Designing a minibinder against an NTF2 fold protein

The target is an NTF2 fold domain-containing protein from Pseudomonadaceae, with the sequence: MSKSALLLIPFIVGAANADSTCPETQASQAMAVTSSIHAIKIAKSAMLKIYEPEYLAGFEPFAAEKTNNIWHVHGTLLPEMLGGTPESEVCATTGEVLETYHSQ

The starting design is a 64-residue minibinder: RRVEYLAKVAPAERVDDEKLRRARERFAERLRALGARSMRASAFREDGFVYYDLDVTWPDDDDQ

Co-folded model of the target and the binder:
Amino acid sequence: MSKSALLLIPFIVGAANADSTCPETQASQAMAVTSSIHAIKIAKSAMLKIYEPEYLAGFEPFAAEKTNNIWHVHGTLLPEMLGGTPESEVCATTGEVLETYHSQ
Amino acid sequence: RRVEYLAKVAPAERVDDEKLRRARERFAERLRALGARSMRASAFREDGFVYYDLDVTWPDDDDQ
């Protein structure tokens, strides 16, 4: 890999980005996740590795909001419930799931 | 402010109009209890399941 120059060696910045799981842009490729619906599908697949389907169903519907290049996906908490919902962050650039957790 | 939601309803072979209607009502009740102003729901089928794509309108902070 070259730390070509541009960006400080584009790859060095990209090596910083190579250590980063969600680069801000992909110069020669389209973004992997361009809609909230797609982000939700990816996130729920990751949540299913942790939670039972019936548990996740209790938090339907799910929404996603993008800040910069990261989709934040979360369930819906009923007013009478305590705690939080399953949540996940999906990299819009690569489609990778960066984190899956339960909010409080 | 508009937020799009996705909800999984049921395997396509086990869904009928009544199940779709009840699911839509349940999601509407949940979102309205949280302060949503309106909801438009569109059912679609993908990968053997039926889903709702929900287009939900929330009050703006200044529109209280």
């Amino acid at each position: 890999m070259s730390k070509s120059a541009l960006l400080l060696i584009p790859f060095i910045v990209g090596a910083a980005n190579a250590d980063s799981t969600c680069p801000e842009t992909q110069a020669s490729q389209a973004m992997a996740v361009t809609s909230s619906i797609h982000a939700i599908k990816i996130a729920k697949s990751a949540m299913l590795k942790i939670y039972e389907p019936e548990y996740l169903a209790g938090f339907e519907p799910f929404a996603a909001e993008k800040t910069n290049n990261i989709w934040h996906v979360h369930g819906t908490l009923l007013p009478e419930m305590l705690g939080g919902t399953p949540e996940s962050e999906v990299c819009a650039t690569t489609g990778e799931v960066l984190e899956t957790y339960h909010s409080q | 402010r508009r937020v799009e939601y996705l909800a999984k309803v049921a395997p396509a072979e086990r869904v009928d109009d009544e199940k779709l209607r009840r699911a839509r009502e349940r999601f509407a009740e949940r979102l309205r209890a949280l302060g949503a102003r309106s909801m438009r729901a569109s059912a679609f089928r993908e990968d053997g399941f039926v889903y709702y794509d929900l287009d939900v309108t929330w009050p703006d902070d200044d529109d209280q």

The target site combines a helical face (including Ser36, Ile37, Ile40, Lys41 and Lys44), a stretch from Ala57 through the Glu60–Pro61 loop into a strand at Phe62 and Ala63, and a loop from Thr76 to Pro79. The binder's first strand pairs with the target strand, while its first helix lies against the loops.

Every structure and binding effect described here is computed, not measured. Each step edits the binder and is compared with the reference, the best design up to that point.

1. F27I and R30M alter the binder's helix. Phe27 rests on target Glu60 and Pro61, while Arg30 hydrogen-bonds to the backbone of target Gly58 and Glu60 and touches Leu78. Is this variant predicted to outperform the reference? No, it falls far below. No reliable binding pose emerges. Methionine cannot replace arginine's hydrogen bonds, and isoleucine has no flat ring to lay on proline, so either edit could be responsible.

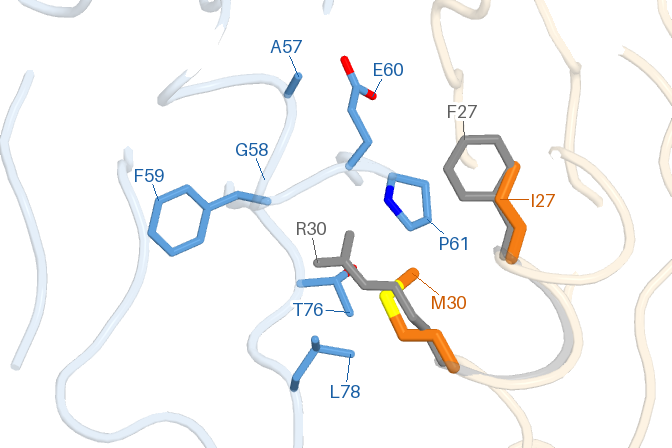
R30M and F27I near target Gly58, Glu60, Pro61 and Leu78, with old side chains gray, new ones orange and target residues blue. Each close-up shows one of several predicted models, with close polar atoms joined by dashes; the text goes by what most predictions agree on, which may be fewer bonds.

2. Next come K8Q, E13D and Y52L. Lys8 makes a backbone hydrogen bond to target Glu60; Glu13 and Tyr52 have no lasting target contact. Does the variant lose predicted affinity? No, it gains, and becomes the reference. Gln8 keeps the backbone bond, and the other two positions still make no steady contact. Removing a positive charge near target Lys44 might help, but the contacts do not explain the gain.

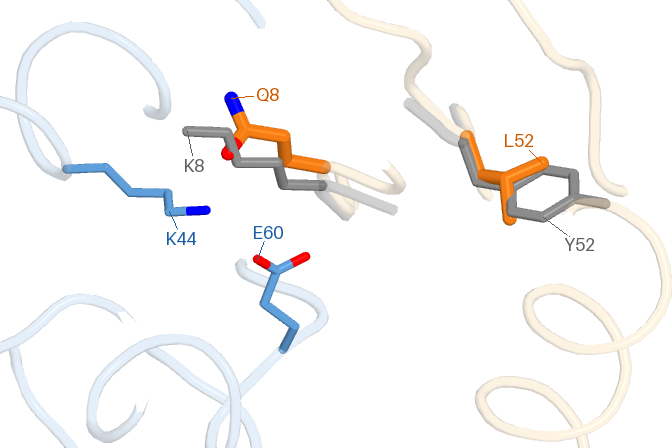
K8Q and Y52L, with target Lys44 and Glu60.

3. E4R comes with A43V. Glu4 hydrogen-bonds to target Ser36 and leans on Ile37, whereas Ala43 has no steady partner. If built, would this variant be expected to beat the reference? Probably not; it would fall short. Arg4 still touches Ile37 but loses the hydrogen bond, and Val43 adds no contact. A positive charge may be unwelcome beside this lysine-bearing helix, though its effect is not isolated.

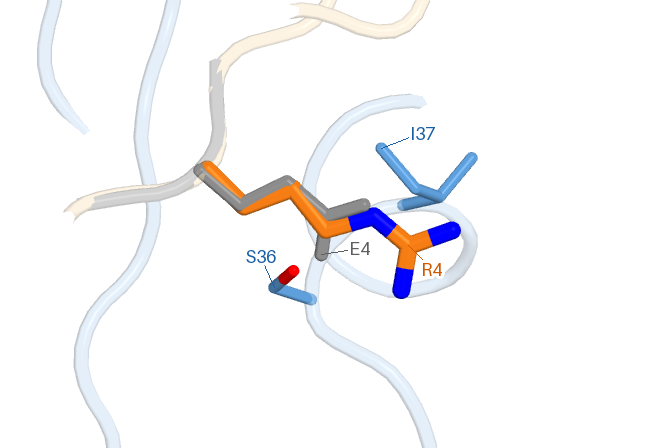
E4R beside target Ser36 and Ile37.

4. V3L and D47Q change the fringe of the interface. Val3 grazes target Ala63 and Glu65, and Asp47 sits in a loop without steady target contact. Is it fair to say the variant does better in prediction? No, it does far worse. The binder has no dependable placement, which such light contacts do not explain. Valine favors strands and aspartate often stabilizes turns, so the binder's own shape may suffer.

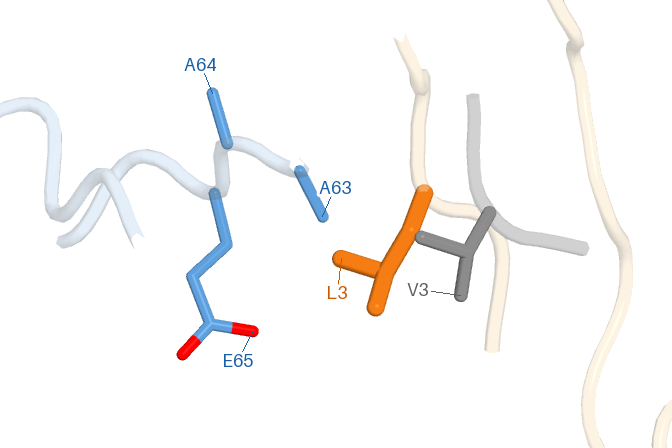
V3L near target Ala63, Ala64 and Glu65.

5. This step combines R1Q, V3S and L31F. Arg1 forms a salt bridge with target Glu65, Val3 brushes Ala63 and Glu65, and Leu31 packs against Pro61. Is modelled affinity lost? Yes, a great deal. Gln1 and Ser3 have no steady hold on the target. Phe31 still meets Pro61, but binder Arg30 loses a contact with target Thr76. The missing salt bridge and a helix nudged by the larger ring are both plausible causes.

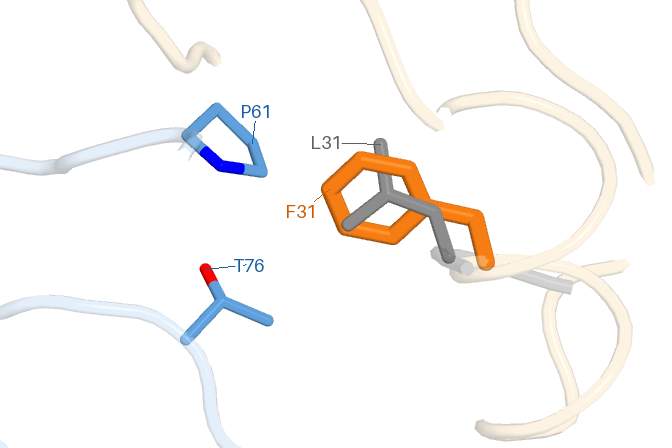
L31F with target Pro61 and Thr76.

6. R1G, E4R and L31Y replace the partners of target Glu65, of Ser36 and Ile37, and of Pro61, respectively. Would the variant be expected to bind better than the reference? Probably not; it would fall far short. Its position on the target is uncertain. Glycine cannot form a salt bridge, E4R reverses a charge, and tyrosine may crowd the space leucine fills. Their shares cannot be separated.

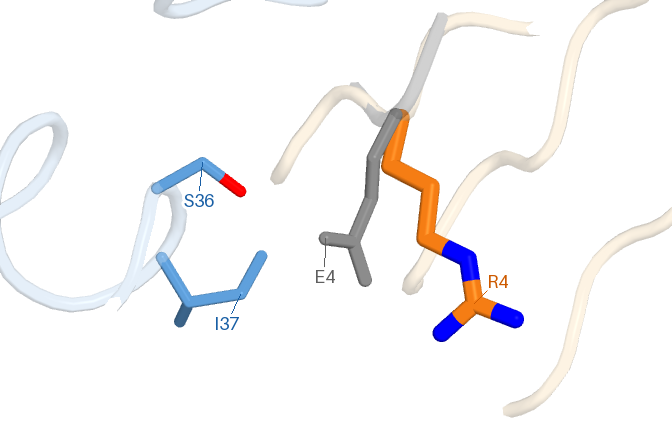
E4R near target Ser36 and Ile37.

7. R26L, F27Y and V50A follow. Of the old residues, only Phe27 steadily touches the target, at Glu60 and Pro61. Is this variant predicted to outperform the reference? Yes, and it takes over as the reference. Tyr27 keeps both contacts, while Leu26 and Ala50 make none that last. Tyrosine preserves the ring against proline and adds a hydroxyl that may suit the polar surroundings, but no new contact accounts for the gain.

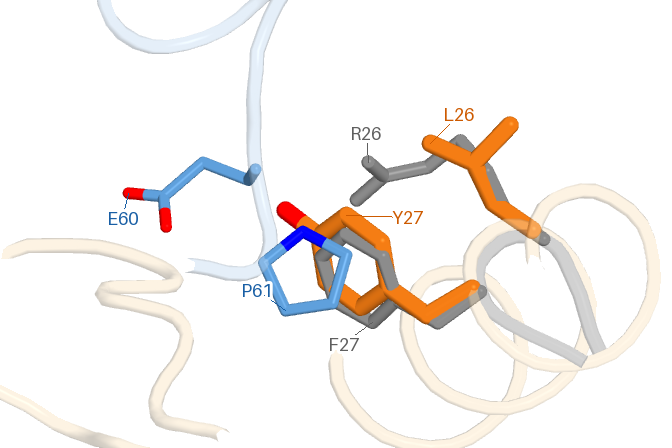
F27Y and R26L, with target Glu60 and Pro61.

8. A10G is paired with Y51W. Ala10 has no steady target contact, and Tyr51 lies against target Lys41. Does predicted affinity drop? No, it rises, and both edits join the reference. Trp51 stays on Lys41, now accompanied by binder Phe44, while Gly10 adds no contact. Binder Arg30 gains a hydrogen bond to the backbone of target Ala57 and packs against Gly58. The larger ring may cover lysine's hydrocarbon stem better, though glycine could also contribute. Binder Glu4 loses its bond to target Ser36, so that bond seems dispensable.

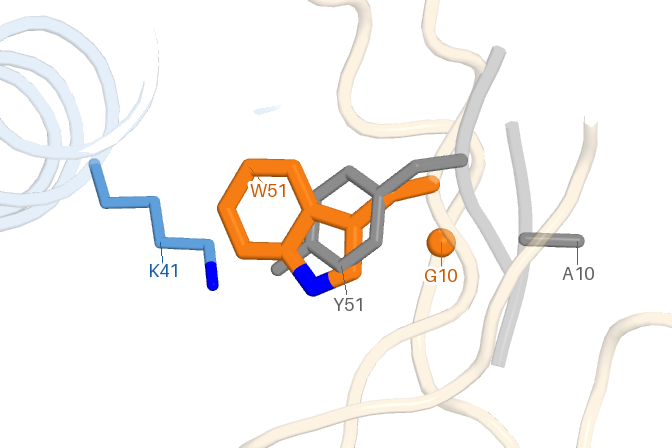
Y51W and A10G, with target Lys41.

9. Now consider L6K, R30A and F44Q. Leu6 nestles among target Ile37, Ile40 and Lys41 and pairs its backbone with Phe62. Arg30 bonds to the backbone of target Ala57 and Glu60, and Phe44 touches Lys41. Would this variant beat the reference in prediction? No, it would trail badly. No convincing complex forms in the model. The edits put a charge on a greasy patch, remove hydrogen-bond donors and take away a ring, any of which could hurt.

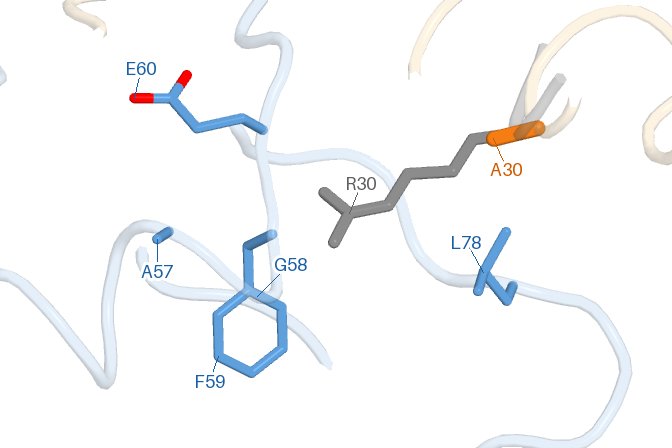
R30A near target Ala57, Gly58, Glu60 and Leu78.

10. L6Y comes with D47Q. Leu6 contacts target Ile37, Ile40, Lys41 and Phe62, and Asp47 now just skims Lys41. Is the variant computed to do better? No, much worse. Tyr6 keeps the isoleucines and the backbone pairing but loses Lys41, which Gln47 still skims. Binder Phe44 and Trp51 pick up target Ile37 as Glu4 leaves it, and Arg30 trades its Ala57 bond for one to Gly58. The bulky ring may shift the whole fit, although D47Q, also present in step 4, remains a suspect.

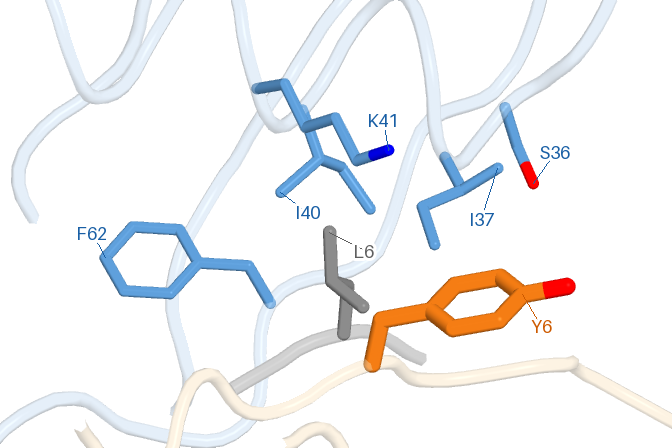
L6Y among target Ile37, Ile40, Lys41 and Phe62.

11. R30L, F44V and D47L introduce aliphatic side chains. Arg30 bonds to target Ala57 and Glu60 and touches Gly58 and Leu78; Phe44 and, faintly, Asp47 meet Lys41. Does the variant lose modelled affinity? Yes, heavily. Leu30 keeps only Leu78, Val44 has no steady contact, and binder Leu31 comes off target Pro61, although Leu47 settles against Lys41. This suggests that hydrophobic contact cannot stand in for arginine's hydrogen bonds, with the other edits possibly adding to the loss.

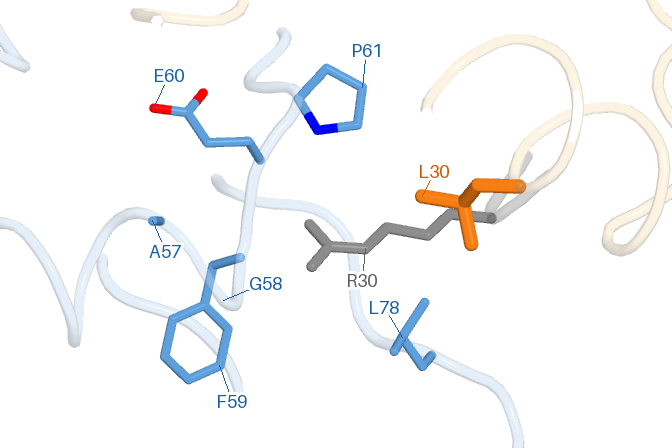
R30L near target Ala57, Gly58, Glu60 and Leu78.

12. A7W and L34K are tried together. Ala7 sits against target Glu60 and Pro61, and Leu34 against Pro79. If built, would the variant be expected to win? Probably not; it would lose by a wide margin. Both new residues keep those partners, and binder Glu4 and Gln8 gain hydrogen bonds to target Ser36 and Lys44. However, binder Tyr27 loses Glu60, and Arg30 loses Ala57 and Gly58. Tryptophan may wedge the helix away, and lysine is probably a poorer partner for proline.

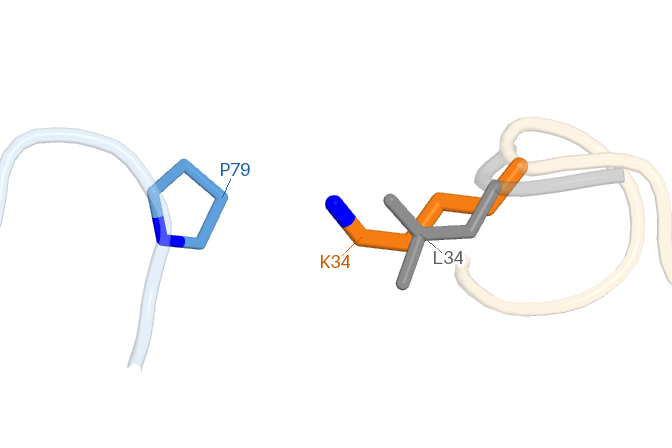
L34K beside target Pro79.

13. The edits here are Y5F, L34I and W51N. Tyr5 covers target Pro61, Phe62 and Ala63, Leu34 meets Pro79, and Trp51 rests on Lys41. Is the variant predicted to outperform the reference? No, it underperforms severely. Phe5 keeps its contacts, but Ile34 moves to target Thr76 and Leu78, and Arg30 slips off Gly58. Neither Asn51 nor binder Phe44 holds Lys41, so losing that aromatic cover is one likely cause.

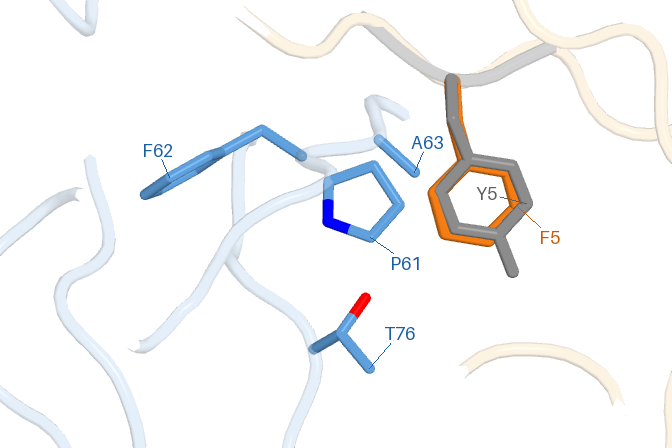
Y5F with target Pro61, Phe62, Ala63 and Thr76.

14. Q8G is combined with F49Y. Gln8 hydrogen-bonds through its backbone to target Glu60, and Phe49 has no regular target contact. Is predicted affinity lost? Yes, it declines. Gly8 keeps the bond, Tyr49 gains no partner, and binder Arg30 adds a bond to the backbone of target Gly58. The contacts do not explain the decline; glycine's flexibility may loosen the strand.

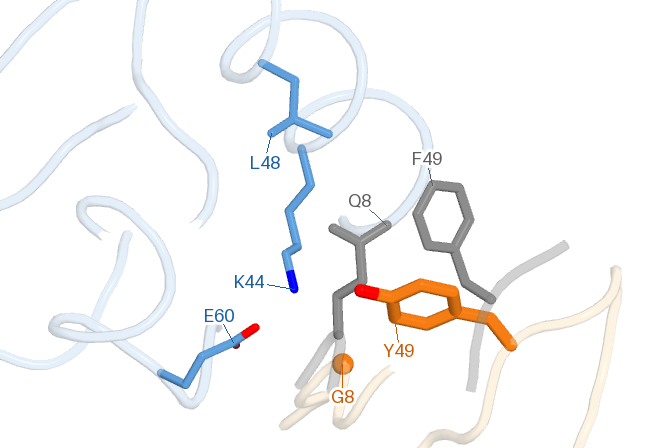
Q8G and F49Y, with target Lys44, Leu48 and Glu60.

15. A7H, L34Y and D47E each enlarge a side chain. Ala7 touches target Glu60 and Pro61, Leu34 touches Pro79, and Asp47 grazes Lys41. Would the variant be expected to beat the reference? Probably not; it would lag far behind. The model finds no trustworthy pose. As in step 12, a ring at position 7 may not fit, but the other edits cloud that reading.

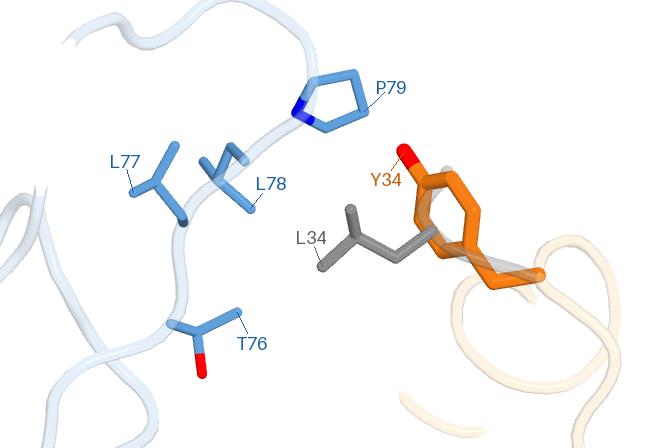
L34Y near the target loop from Thr76 to Pro79.

16. Y27Q comes with E46W. Tyr27 lies on target Glu60 and Pro61, and Glu46 forms a salt bridge with Lys41. Does this variant come out ahead in prediction? No, it comes out far behind. Its docking is unresolved. Glutamine offers proline no ring, and tryptophan cannot balance lysine's charge, so two useful interactions are probably lost at once.

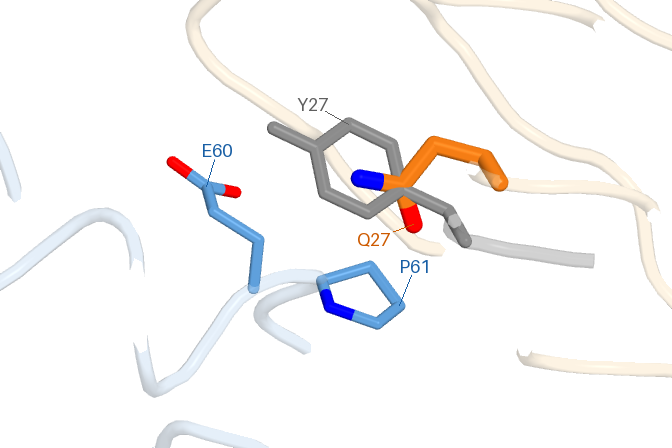
Y27Q beside target Glu60 and Pro61.

17. L6K is paired with L31I. Leu6 lies among target Ile37, Ile40 and Lys41, its backbone bonded to Phe62, and Leu31 presses on Pro61. Does computed affinity fall? Yes, sharply. The binder cannot be placed with confidence. As in step 9, lysine would bring a charge against two isoleucines and next to another lysine. Isoleucine's different branching may also fit Pro61 less well.

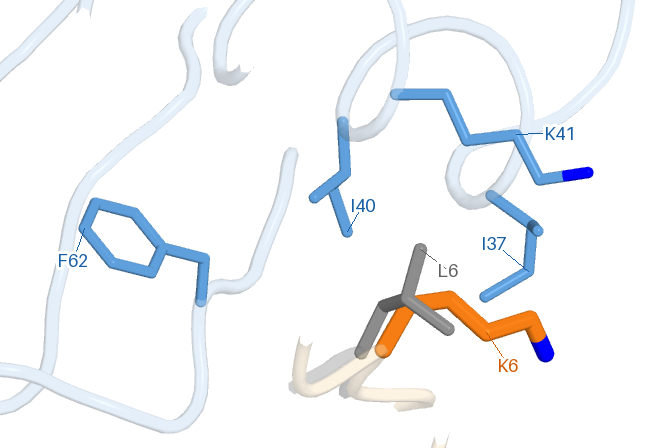
L6K near target Ile37, Ile40, Lys41 and Phe62.

The best design is the reference from step 8, carrying K8Q, A10G, E13D, R26L, F27Y, V50A, Y51W and Y52L. It is predicted to bind far better than the start, with a confidently modelled interface. Its sequence is: RRVEYLAQVGPADRVDDEKLRRARELYAERLRALGARSMRASAFREDGFAWLDLDVTWPDDDDQ

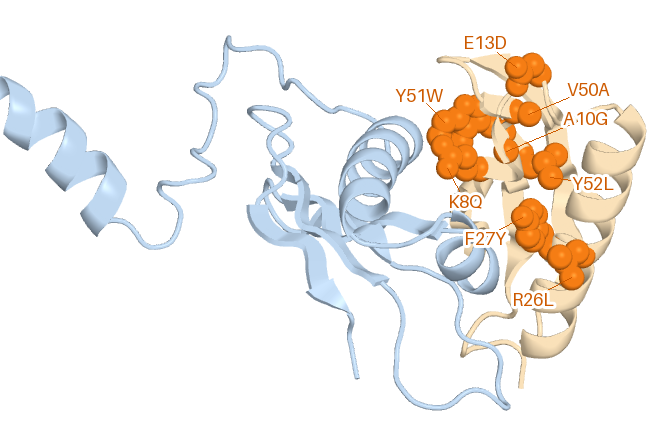
The final complex, with the target pale blue, the binder pale orange and side chains that differ from the start as orange spheres.

What does this target want? The predictions favor a binder strand paired with the target, with backbone bonds from position 6 to target Phe62 and from position 8 to Glu60. Position 6 suits leucine, a medium hydrophobic residue against target Ile37 and Ile40. Target Pro61 is best surrounded by rings at binder positions 5 and 27, a small Ala7, and Leu31 and Leu54. Binder Arg30 supplies hydrogen bonds to the target backbone at Ala57 and Glu60, and Leu34 covers target Pro79. Target Lys41 favors aromatic cover from binder Phe44 and Trp51, plus the opposite charge of Glu46.

The predictions disfavor lysine or tyrosine at position 6, bulk at 7, arginine at 4, glycine at 8, loss of the ring at 27, and replacement of Arg30, Leu31 or Leu34. Variants that alter Arg1, Val3 or Asp47 also fare poorly. Because every step combines edits, these preferences are inferred from groups of changes.